Fitting a small binder to the surface of SirA

The surface we are looking at belongs to SirA, the sporulation inhibitor of replication protein from Bacillaceae. It consists of a stretch of helix, the loops around it and parts of nearby strands. Our binder, a miniprotein of 71 residues, covers it with two of its helices and some loop residues.

Here is the target: MREYKIFLVREPLSIEFYGKEHKIYQLVYEYYYSTIELRKIIEKQLEYITEPIPLFELHTFIRKMNPDQIYLYEETGEYLLELADGAKAQLKMYPNELIIYAEGTLEAETIFFELLRKFRSTFIAIDVKDQRFGWLRPIAYQKYI

And here is the starting binder: MKFGDNPFDEENIKKILEIAAQGLTKEQWIELFLELPPLPEPYKESFFLNYYGGTKEEFEEVMKEVRRRRQ

Computed backbone of the complex, before any changes:
């Protein structure tokens, strides 16, 4: 099972973190291997870098874009999908992060990534287990010219 | 302030967002949460953090007062 943590980086700071994405990865990695007390410190550091995700607006956007087989579990506010090939993904909604669980082909989580990159420009995805991380949408290049 | 039974209904979401955009006081947030239909906690917290601009600890204080008034 694949697990992605997704954060909405504050727009001024996304520019400062260009080429430094590994620092955000390191914070998330350290969270997994920390004591409960240190985890609270790391949560505050992430809260400083990121902004709260507007979950109602994201919900409205997902409903507007409503791909086949995506459905809302209203008791939790989570989204679930299953593809014809049996691949599955779950989008869990938290105020300061999203979590995607996926299994089977990569198409399952790609559907969620495509929705998220259209919703906001500064989402960063962190896969601690497979040591992968990156922006869901490229940072604007004009600031380097 | 009048909401339909399904918080995820489009008209309810529109009303909720319009109210929060007015810049509510902490007391007004408590009153809003008392009037809302059942809503998953992450959505309430996200809503408070995005529109009030406070902390998670402040949200927890608000919800503690909401629970107290419901008793």
């Amino acid at each position: 099972m694949r697990e992605y943590k997704i954060f909405l980086v504050r727009e001024p700071l996304s520019i400062e973190f260009y080429g430094k994405e590994h620092k955000i990865y390191q914070l998330v990695y350290e969270y997994y291997y920390s004591t409960i007390e240190l985890r609270k410190i790391i949560e505050k550091q992430l809260e400083y870098i990121t902004e709260p995700i507007p979950l109602f607006e994201l919900h409205t956007f997902i409903r507007k874009m409503n791909p086949d087989q995506i459905y809302l579990y209203e008791e939790t506010g989570e989204y679930l999908l299953e593809l014809a090939d049996g691949a599955k993904a779950q989008l869990k909604m938290y105020p300061n992060e999203l979590i995607i669980y996926a299994e089977g082909t990569l198409e399952a989580e790609t559907i969620f990534f495509e929705l998220l990159r259209k919703f906001r420009s500064t989402f960063i995805a962190i896969d601690v287990k497979d040591q992968r991380f990156g922006w869901l949408r490229p940072i604007a290049y004009q600031k380097y010219i | 302030m009048k909401f339909g039974d399904n918080p995820f209904d489009e008209e309810n979401i529109k009303k909720i967002l319009e109210i929060a955009a007015q810049g509510l006081t902490k007391e007004q947030w408590i009153e809003l949460f008392l009037e809302l239909p059942p809503l998953p906690e992450p959505y309430k917290e996200s809503f408070f953090l995005n529109y009030y601009g406070g902390t998670k600890e402040e949200f927890e204080e608000v919800m503690k007062e909401v629970r107290r008034r419901r008793q």

All the structures and outcomes that follow come from computation, and none is an experimental measurement.

At the start, the binder's I13, I16, L39, Y43 and F47 gather around the target's F56. The binder's third helix also runs past the target's P52, P54 and P95, while its loop residues F8 and P40 reach the target's H59 and T76, respectively. Each candidate makes one replacement in the binder and is compared with the current lead, the best design up to that point.

We begin with K56→R, in the binder's fourth helix, where the lysine has no lasting contact with SirA. The replacement is predicted to be harmless, with no real gain, so the starting design remains the lead. Arginine finds no partner either, and it keeps the same positive charge.

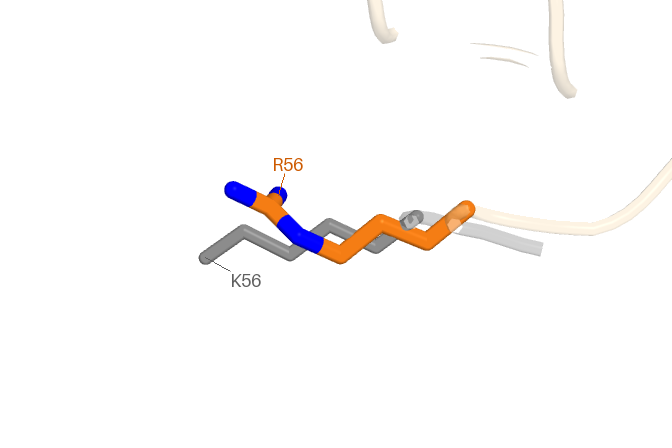
K56→R, with no target residue near enough to draw; in these close-ups the old side chain is gray, the new one orange and any target residues blue. The close-ups each come from a single predicted structure, whose polar contacts are dashed; the text counts only contacts that most of the models share.

Next comes N50→V, in the third helix. The asparagine lies against the target's P52 and P54 and forms a hydrogen bond to the backbone of its I53. This candidate is predicted to strengthen binding and becomes the current lead. Valine gives up the hydrogen bond but stays against both prolines. Their rings are largely nonpolar, so a small hydrocarbon side chain probably suits them better than an amide does.

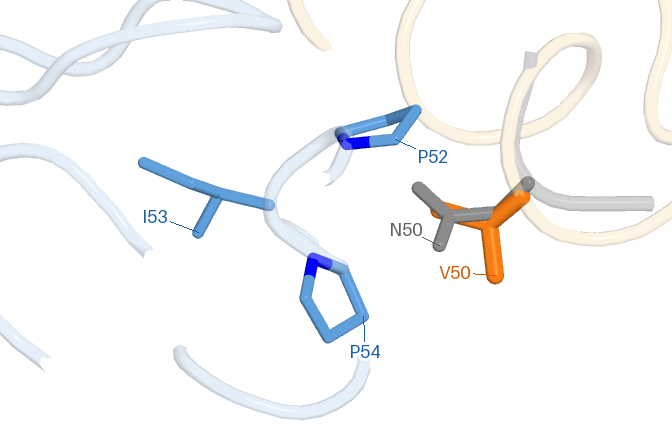
N50→V beside the target's P52, I53 and P54.

One position earlier we have L49→N, replacing a leucine that rests on the target's P52. The modelled interaction gets weaker, and leucine stays. Asparagine still reaches P52, so the likely difference is the character of the contact: a polar amide makes a poorer cover for a proline ring.

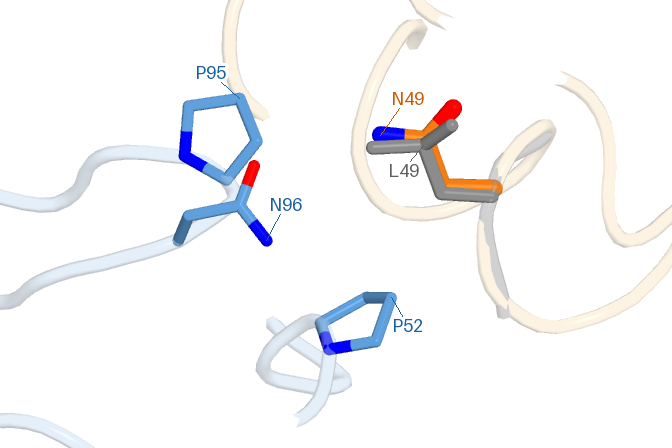
L49→N with the target's P52, P95 and N96.

Still in the third helix, K44→L replaces a binder lysine that makes no regular contact with the target. It scores above the current lead and is carried forward alongside V50. Leucine makes no regular contact either, so the interface does not explain the gain. It may help the binder hold its own shape.

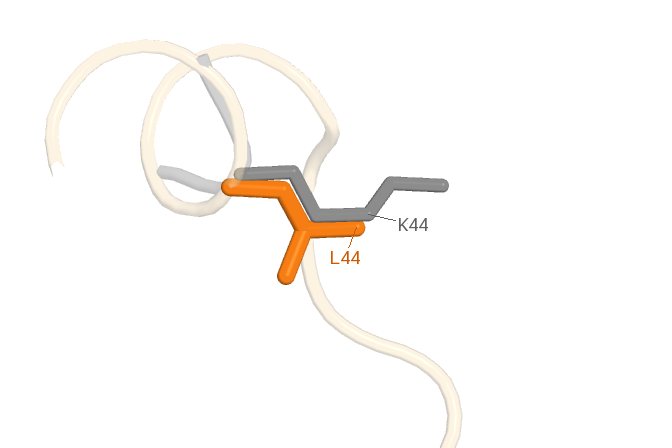
K44→L, with no target residue close enough to show.

Now to the first helix and L17→R. In the current lead, this leucine leans on the target's E57. The replacement is predicted to diminish binding and is set aside. Arginine keeps that contact and adds a salt bridge to the glutamate, but the binder's neighboring I16 loses its contact with the target's F56. An exposed charge pair may be too little compensation for disturbed nonpolar packing.

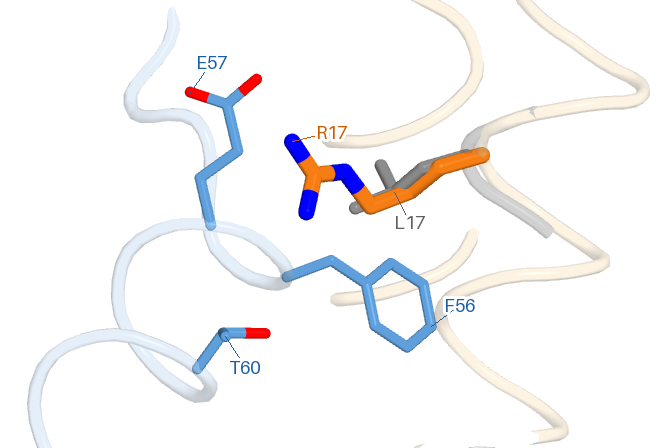
L17→R near the target's F56, E57 and T60.

F8→Y takes us to a loop near the binder's beginning, where the phenylalanine sits against the target's H59, L72, E74 and G77. The candidate scores below the current lead, so we keep F8. Tyrosine still touches H59, L72 and E74, though no longer G77. It adds a hydrogen bond from its own backbone to H59 and another to the backbone of E74, while the binder's P42 settles against the target's Y94. The site seems to prefer a wholly nonpolar ring, even with hydrogen bonds on offer.

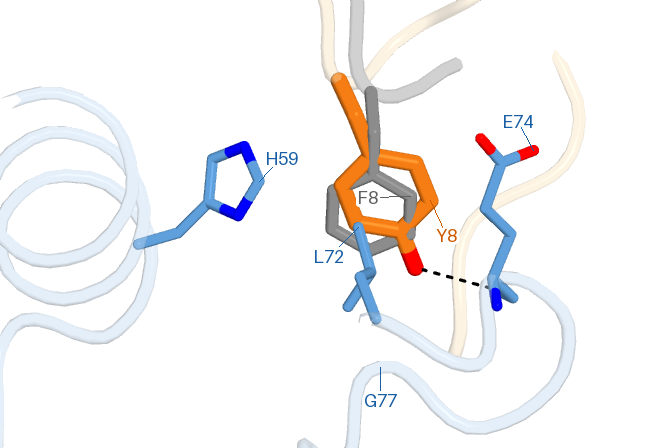
F8→Y among the target's H59, L72, E74 and G77.

Consider P42→K, at the start of the third helix. This proline only grazes the target's L55, M93, Y94 and P95. Lysine is predicted to be very harmful and is dropped. It forms hydrogen bonds to the backbone of the target's T76 and M93 and lies against P95. Elsewhere, however, the binder's F8 leaves L72, its P40 leaves T76, and its Y43 loses a hydrogen bond to the backbone of G77. The rigid proline probably helps position these other residues.

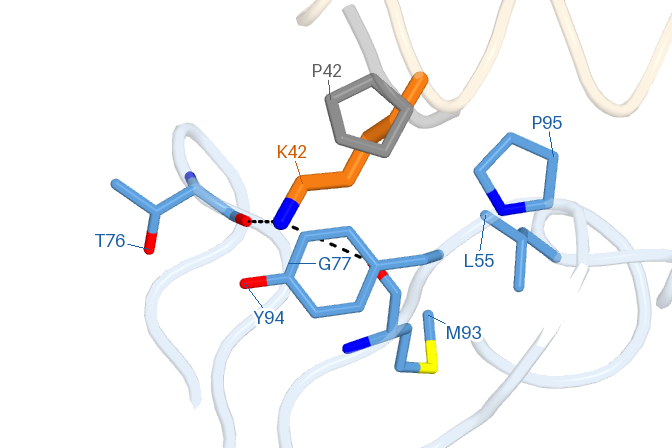
P42→K with the target's L55, T76, G77, M93, Y94 and P95.

With F8→H we return to the phenylalanine that covers the target's H59, L72, E74 and G77. The modelled interaction gets much weaker, and the lead stands. Histidine keeps all but G77 and forms a hydrogen bond to H59. The binder also gains a salt bridge from its E10 to the target's K64, and its Y43 meets H59. These additions apparently cannot make up for a smaller, more polar ring at position 8.

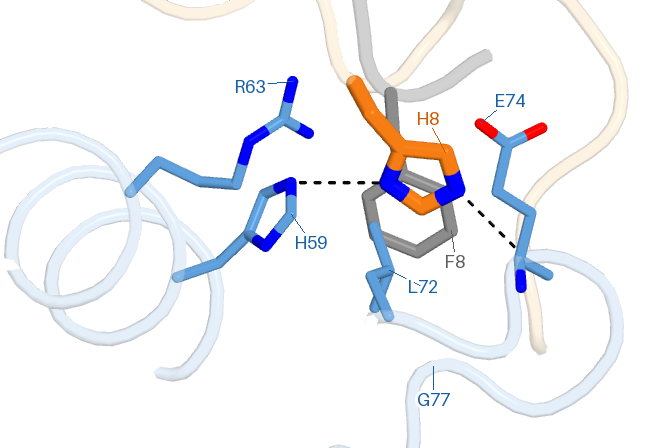
F8→H with the target's H59, R63, L72, E74 and G77.

F8→K puts a flexible, charged chain in place of that same ring and its contacts around the target's H59 and L72. It is predicted to weaken binding and is not kept. Lysine has no stable hold on the target, and the binder's F3 and Y43 now touch H59. A charged side chain presumably prefers water to this patch.

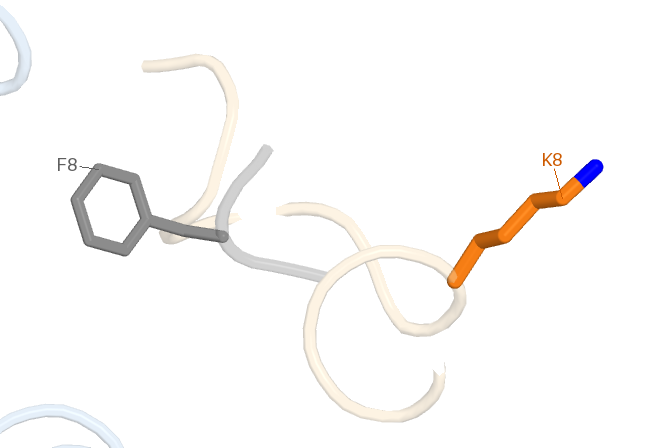
F8→K, with the old binder superimposed on the new pose and no target residue near enough to draw.

In the loop before the third helix, P40→I replaces a proline that rests on the target's T76. This candidate scores far below the current lead, and proline stays. Isoleucine touches both T76 and E75 of the target, so a shortage of contact is not the explanation. More likely, the loop depends on the way proline restricts its backbone.

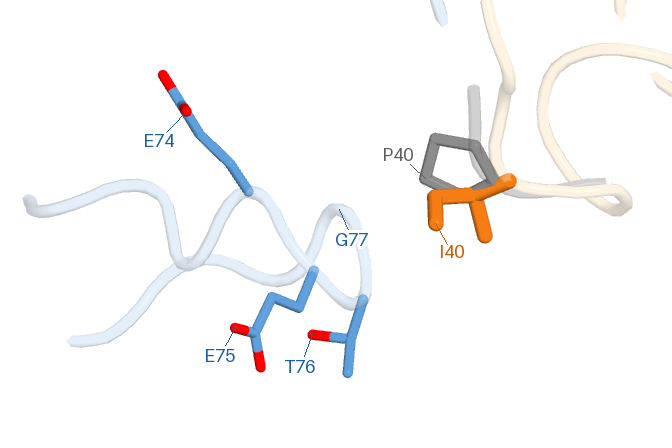
P40→I beside the target's E74, E75, T76 and G77.

Now take E57→P. This is the binder's own E57, in the fourth helix, and it has no lasting contact with SirA. Predicted binding is essentially unchanged, and the lead stays as it is. Proline makes no lasting contact either. It often disrupts helices, but this position appears to tolerate it.

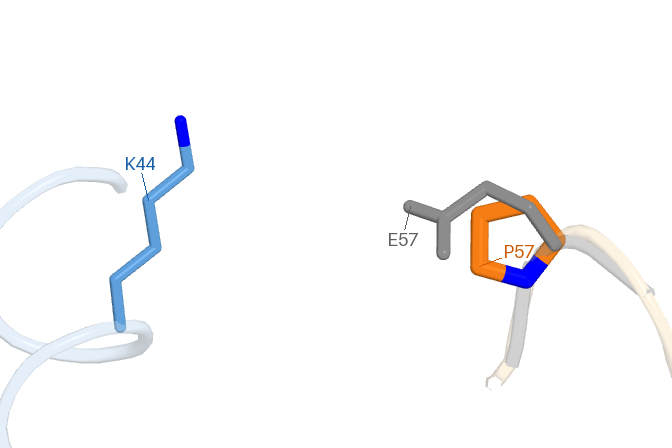
The binder's E57→P, shown with the target's K44.

F8→R again replaces the ring lying on the target's H59, L72, E74 and G77. It is predicted to diminish binding sharply and is discarded. Like lysine, arginine fails to settle on the target. The binder's F3 comes to lie against the target's F56, H59 and L72, while its I16 and L39 lose F56. The interface rearranges, which again suggests that a nonpolar ring at position 8 helps seat the binder.

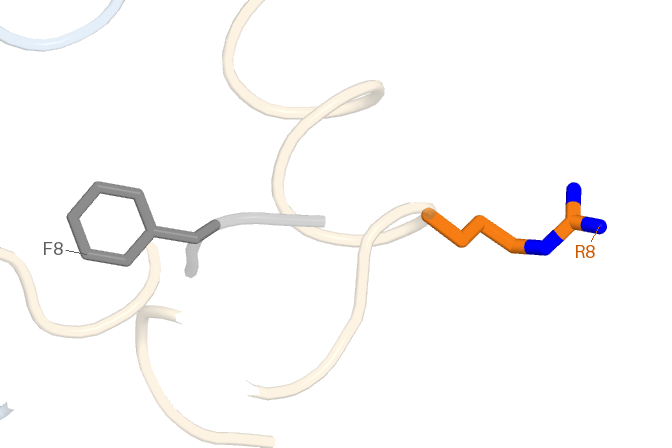
F8→R, with the old binder overlaid on the new pose and no target residue within drawing range.

Y51→F removes a single hydroxyl group from the third helix, where the tyrosine forms a hydrogen bond to the target's E57. The replacement is predicted to be strongly harmful, so tyrosine remains. Phenylalanine has no sustained contact with the target, and the binder's V50 also slips off the target's P52. That hydrogen bond probably helps fasten this end of the helix.

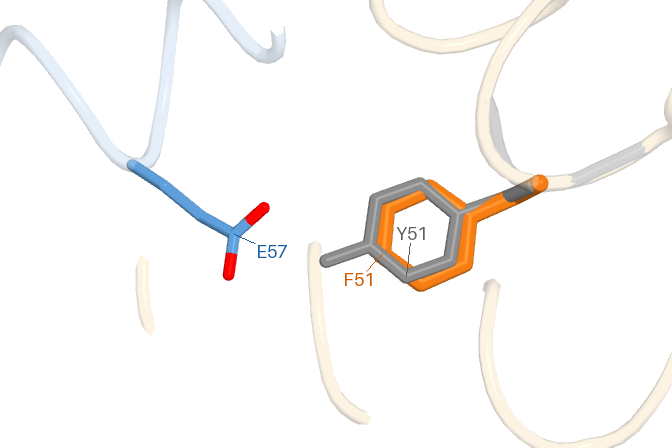
Y51→F and the target's E57.

P40→A puts a small side chain where the loop proline meets the target's T76. The modelled interaction gets weaker, and the candidate is set aside. Alanine loses that contact, and other parts of the binder shift: F8 trades the target's L72 and E74 for F56 and R63, I13 reaches T60, and L39 leaves F56. With both a bulky and a small substitute faring worse, proline's control of the loop shape is the likely common factor.

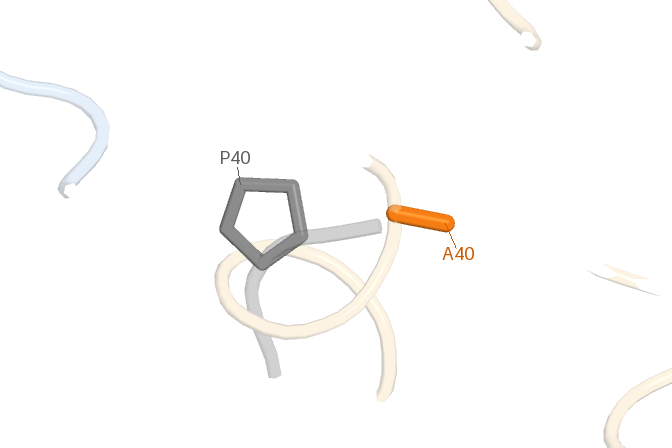
P40→A, with the old binder superimposed on the new pose and no target residue close enough to appear.

Back in the first helix, I16→V shortens a side chain that presses on the target's F56. It scores below the current lead, and we keep isoleucine. Valine only brushes the ring, although the binder's P42 gains contact with the target's Y94. The extra carbon of isoleucine seems to be needed to span the gap.

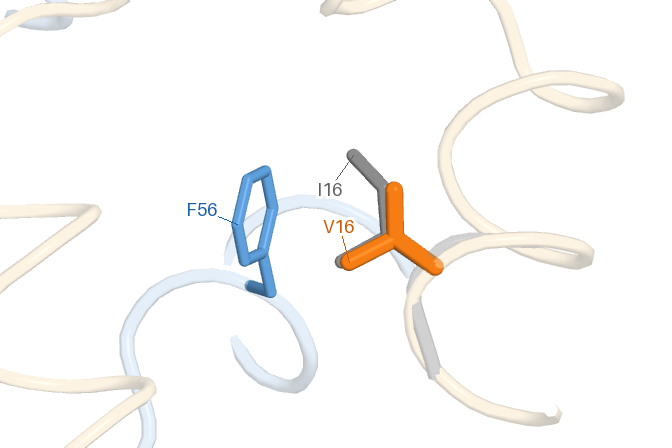
I16→V next to the target's F56.

E57→R reverses the charge of the binder's fourth-helix glutamate, which has no steady partner on SirA. The candidate scores about level with the current lead and is not adopted. Arginine finds no steady partner either. Together with the proline result, this suggests that the position has little influence on the interface.

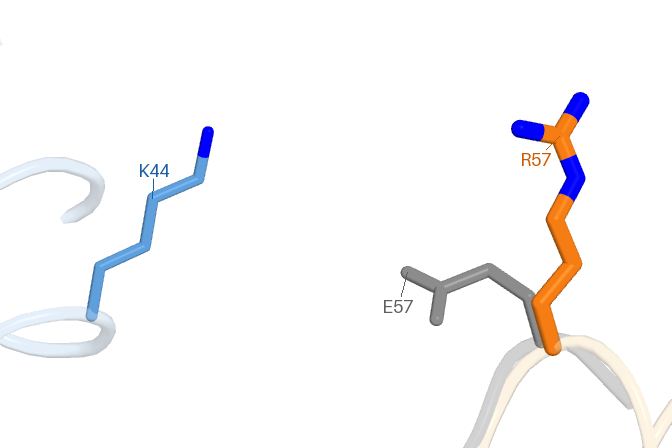
The binder's E57→R, shown with the target's K44.

F47→L changes a third-helix phenylalanine that lies against the target's F56. It is predicted to boost binding, and it joins V50 and L44 in the current lead. Leucine keeps the contact with F56, so the contacts alone do not explain the improvement. Perhaps a smaller nonpolar side chain fits more easily among the other residues crowding that ring.

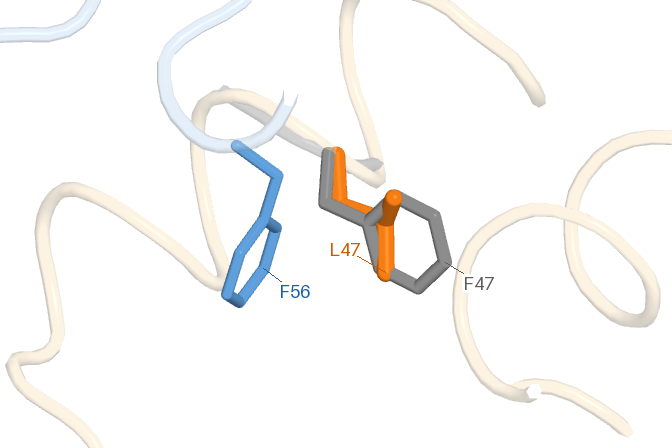
F47→L against the target's F56.

D5→S removes a negative charge from the binder's opening loop, at an aspartate with no persistent target contact. It is predicted to be neutral, and the lead keeps D5. Serine also stays clear of the target, so the charge here seems to matter little.

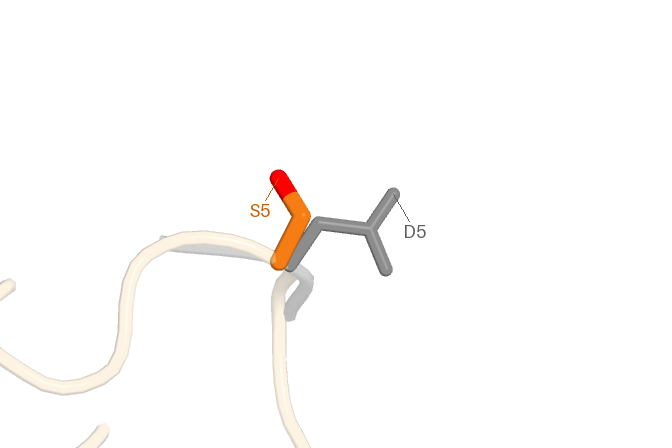
D5→S, with no target residue near enough to show.

K56→R now comes up again, this time in a lead carrying L44, L47 and V50, where the binder's lysine still has no regular contact with SirA. The modelled interaction stays about the same, and lysine is retained. As before, arginine offers the same charge and engages nothing on the target.

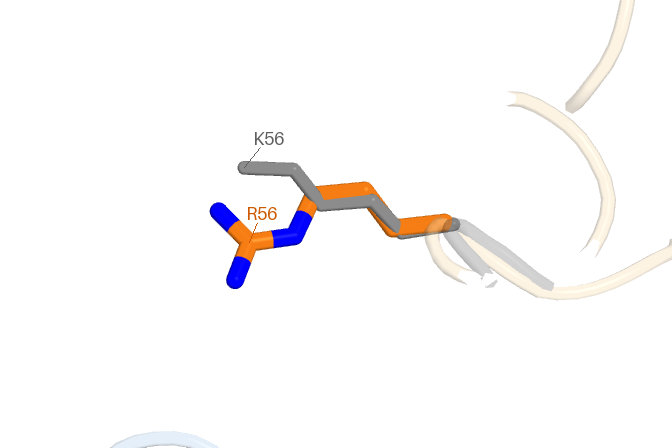
K56→R in the updated binder, with no target residue close enough to draw.

The best design overall therefore combines N50→V, K44→L and F47→L. It scores far above the starting binder, and its interface is predicted with confidence.

Its sequence is: MKFGDNPFDEENIKKILEIAAQGLTKEQWIELFLELPPLPEPYLESLFLVYYGGTKEEFEEVMKEVRRRRQ

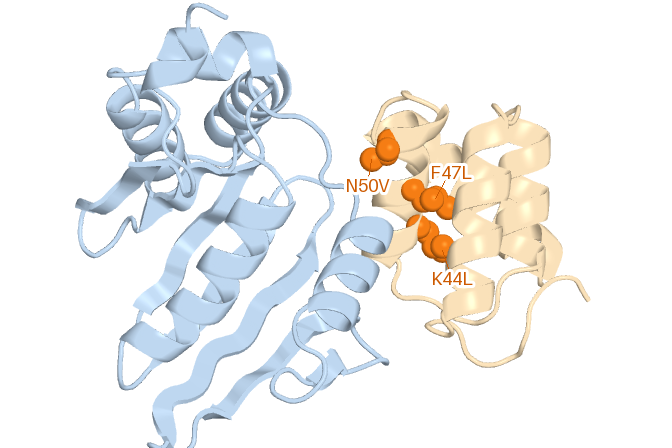
The whole final complex, with the target pale blue, the binder pale orange and the side chains that differ from the start as orange spheres.

So what does this surface want from a binder? The predictions favor a close nonpolar fit around the target's F56, supplied by the binder's I13, I16, L39, Y43 and L47. Size matters in both directions, with isoleucine preferred to valine at 16 and leucine to phenylalanine at 47. They also favor nonpolar cover for the target's P52 and P54, from the binder's L49 and V50, and phenylalanine at 8 against the target's H59, L72 and E74. Leucine is preferred to arginine at 17, and to lysine at 44, away from direct contact.

Among polar contacts, the predictions favor keeping the hydroxyl of the binder's Y51 for the target's E57. The binder's S46 also forms hydrogen bonds to the backbone of the target's I53 and L55, as its Y43 does to G77, although neither binder residue has been varied. Binder positions 5, 56 and 57 tolerate the replacements tried.

What the predictions disfavor is replacing the binder's prolines at 40 and 42, which probably shape the approach to the third helix, or putting polar and charged groups at 8, 17 and 49. On this surface, a new hydrogen bond or salt bridge is not expected to strengthen binding when it comes at the cost of existing nonpolar packing.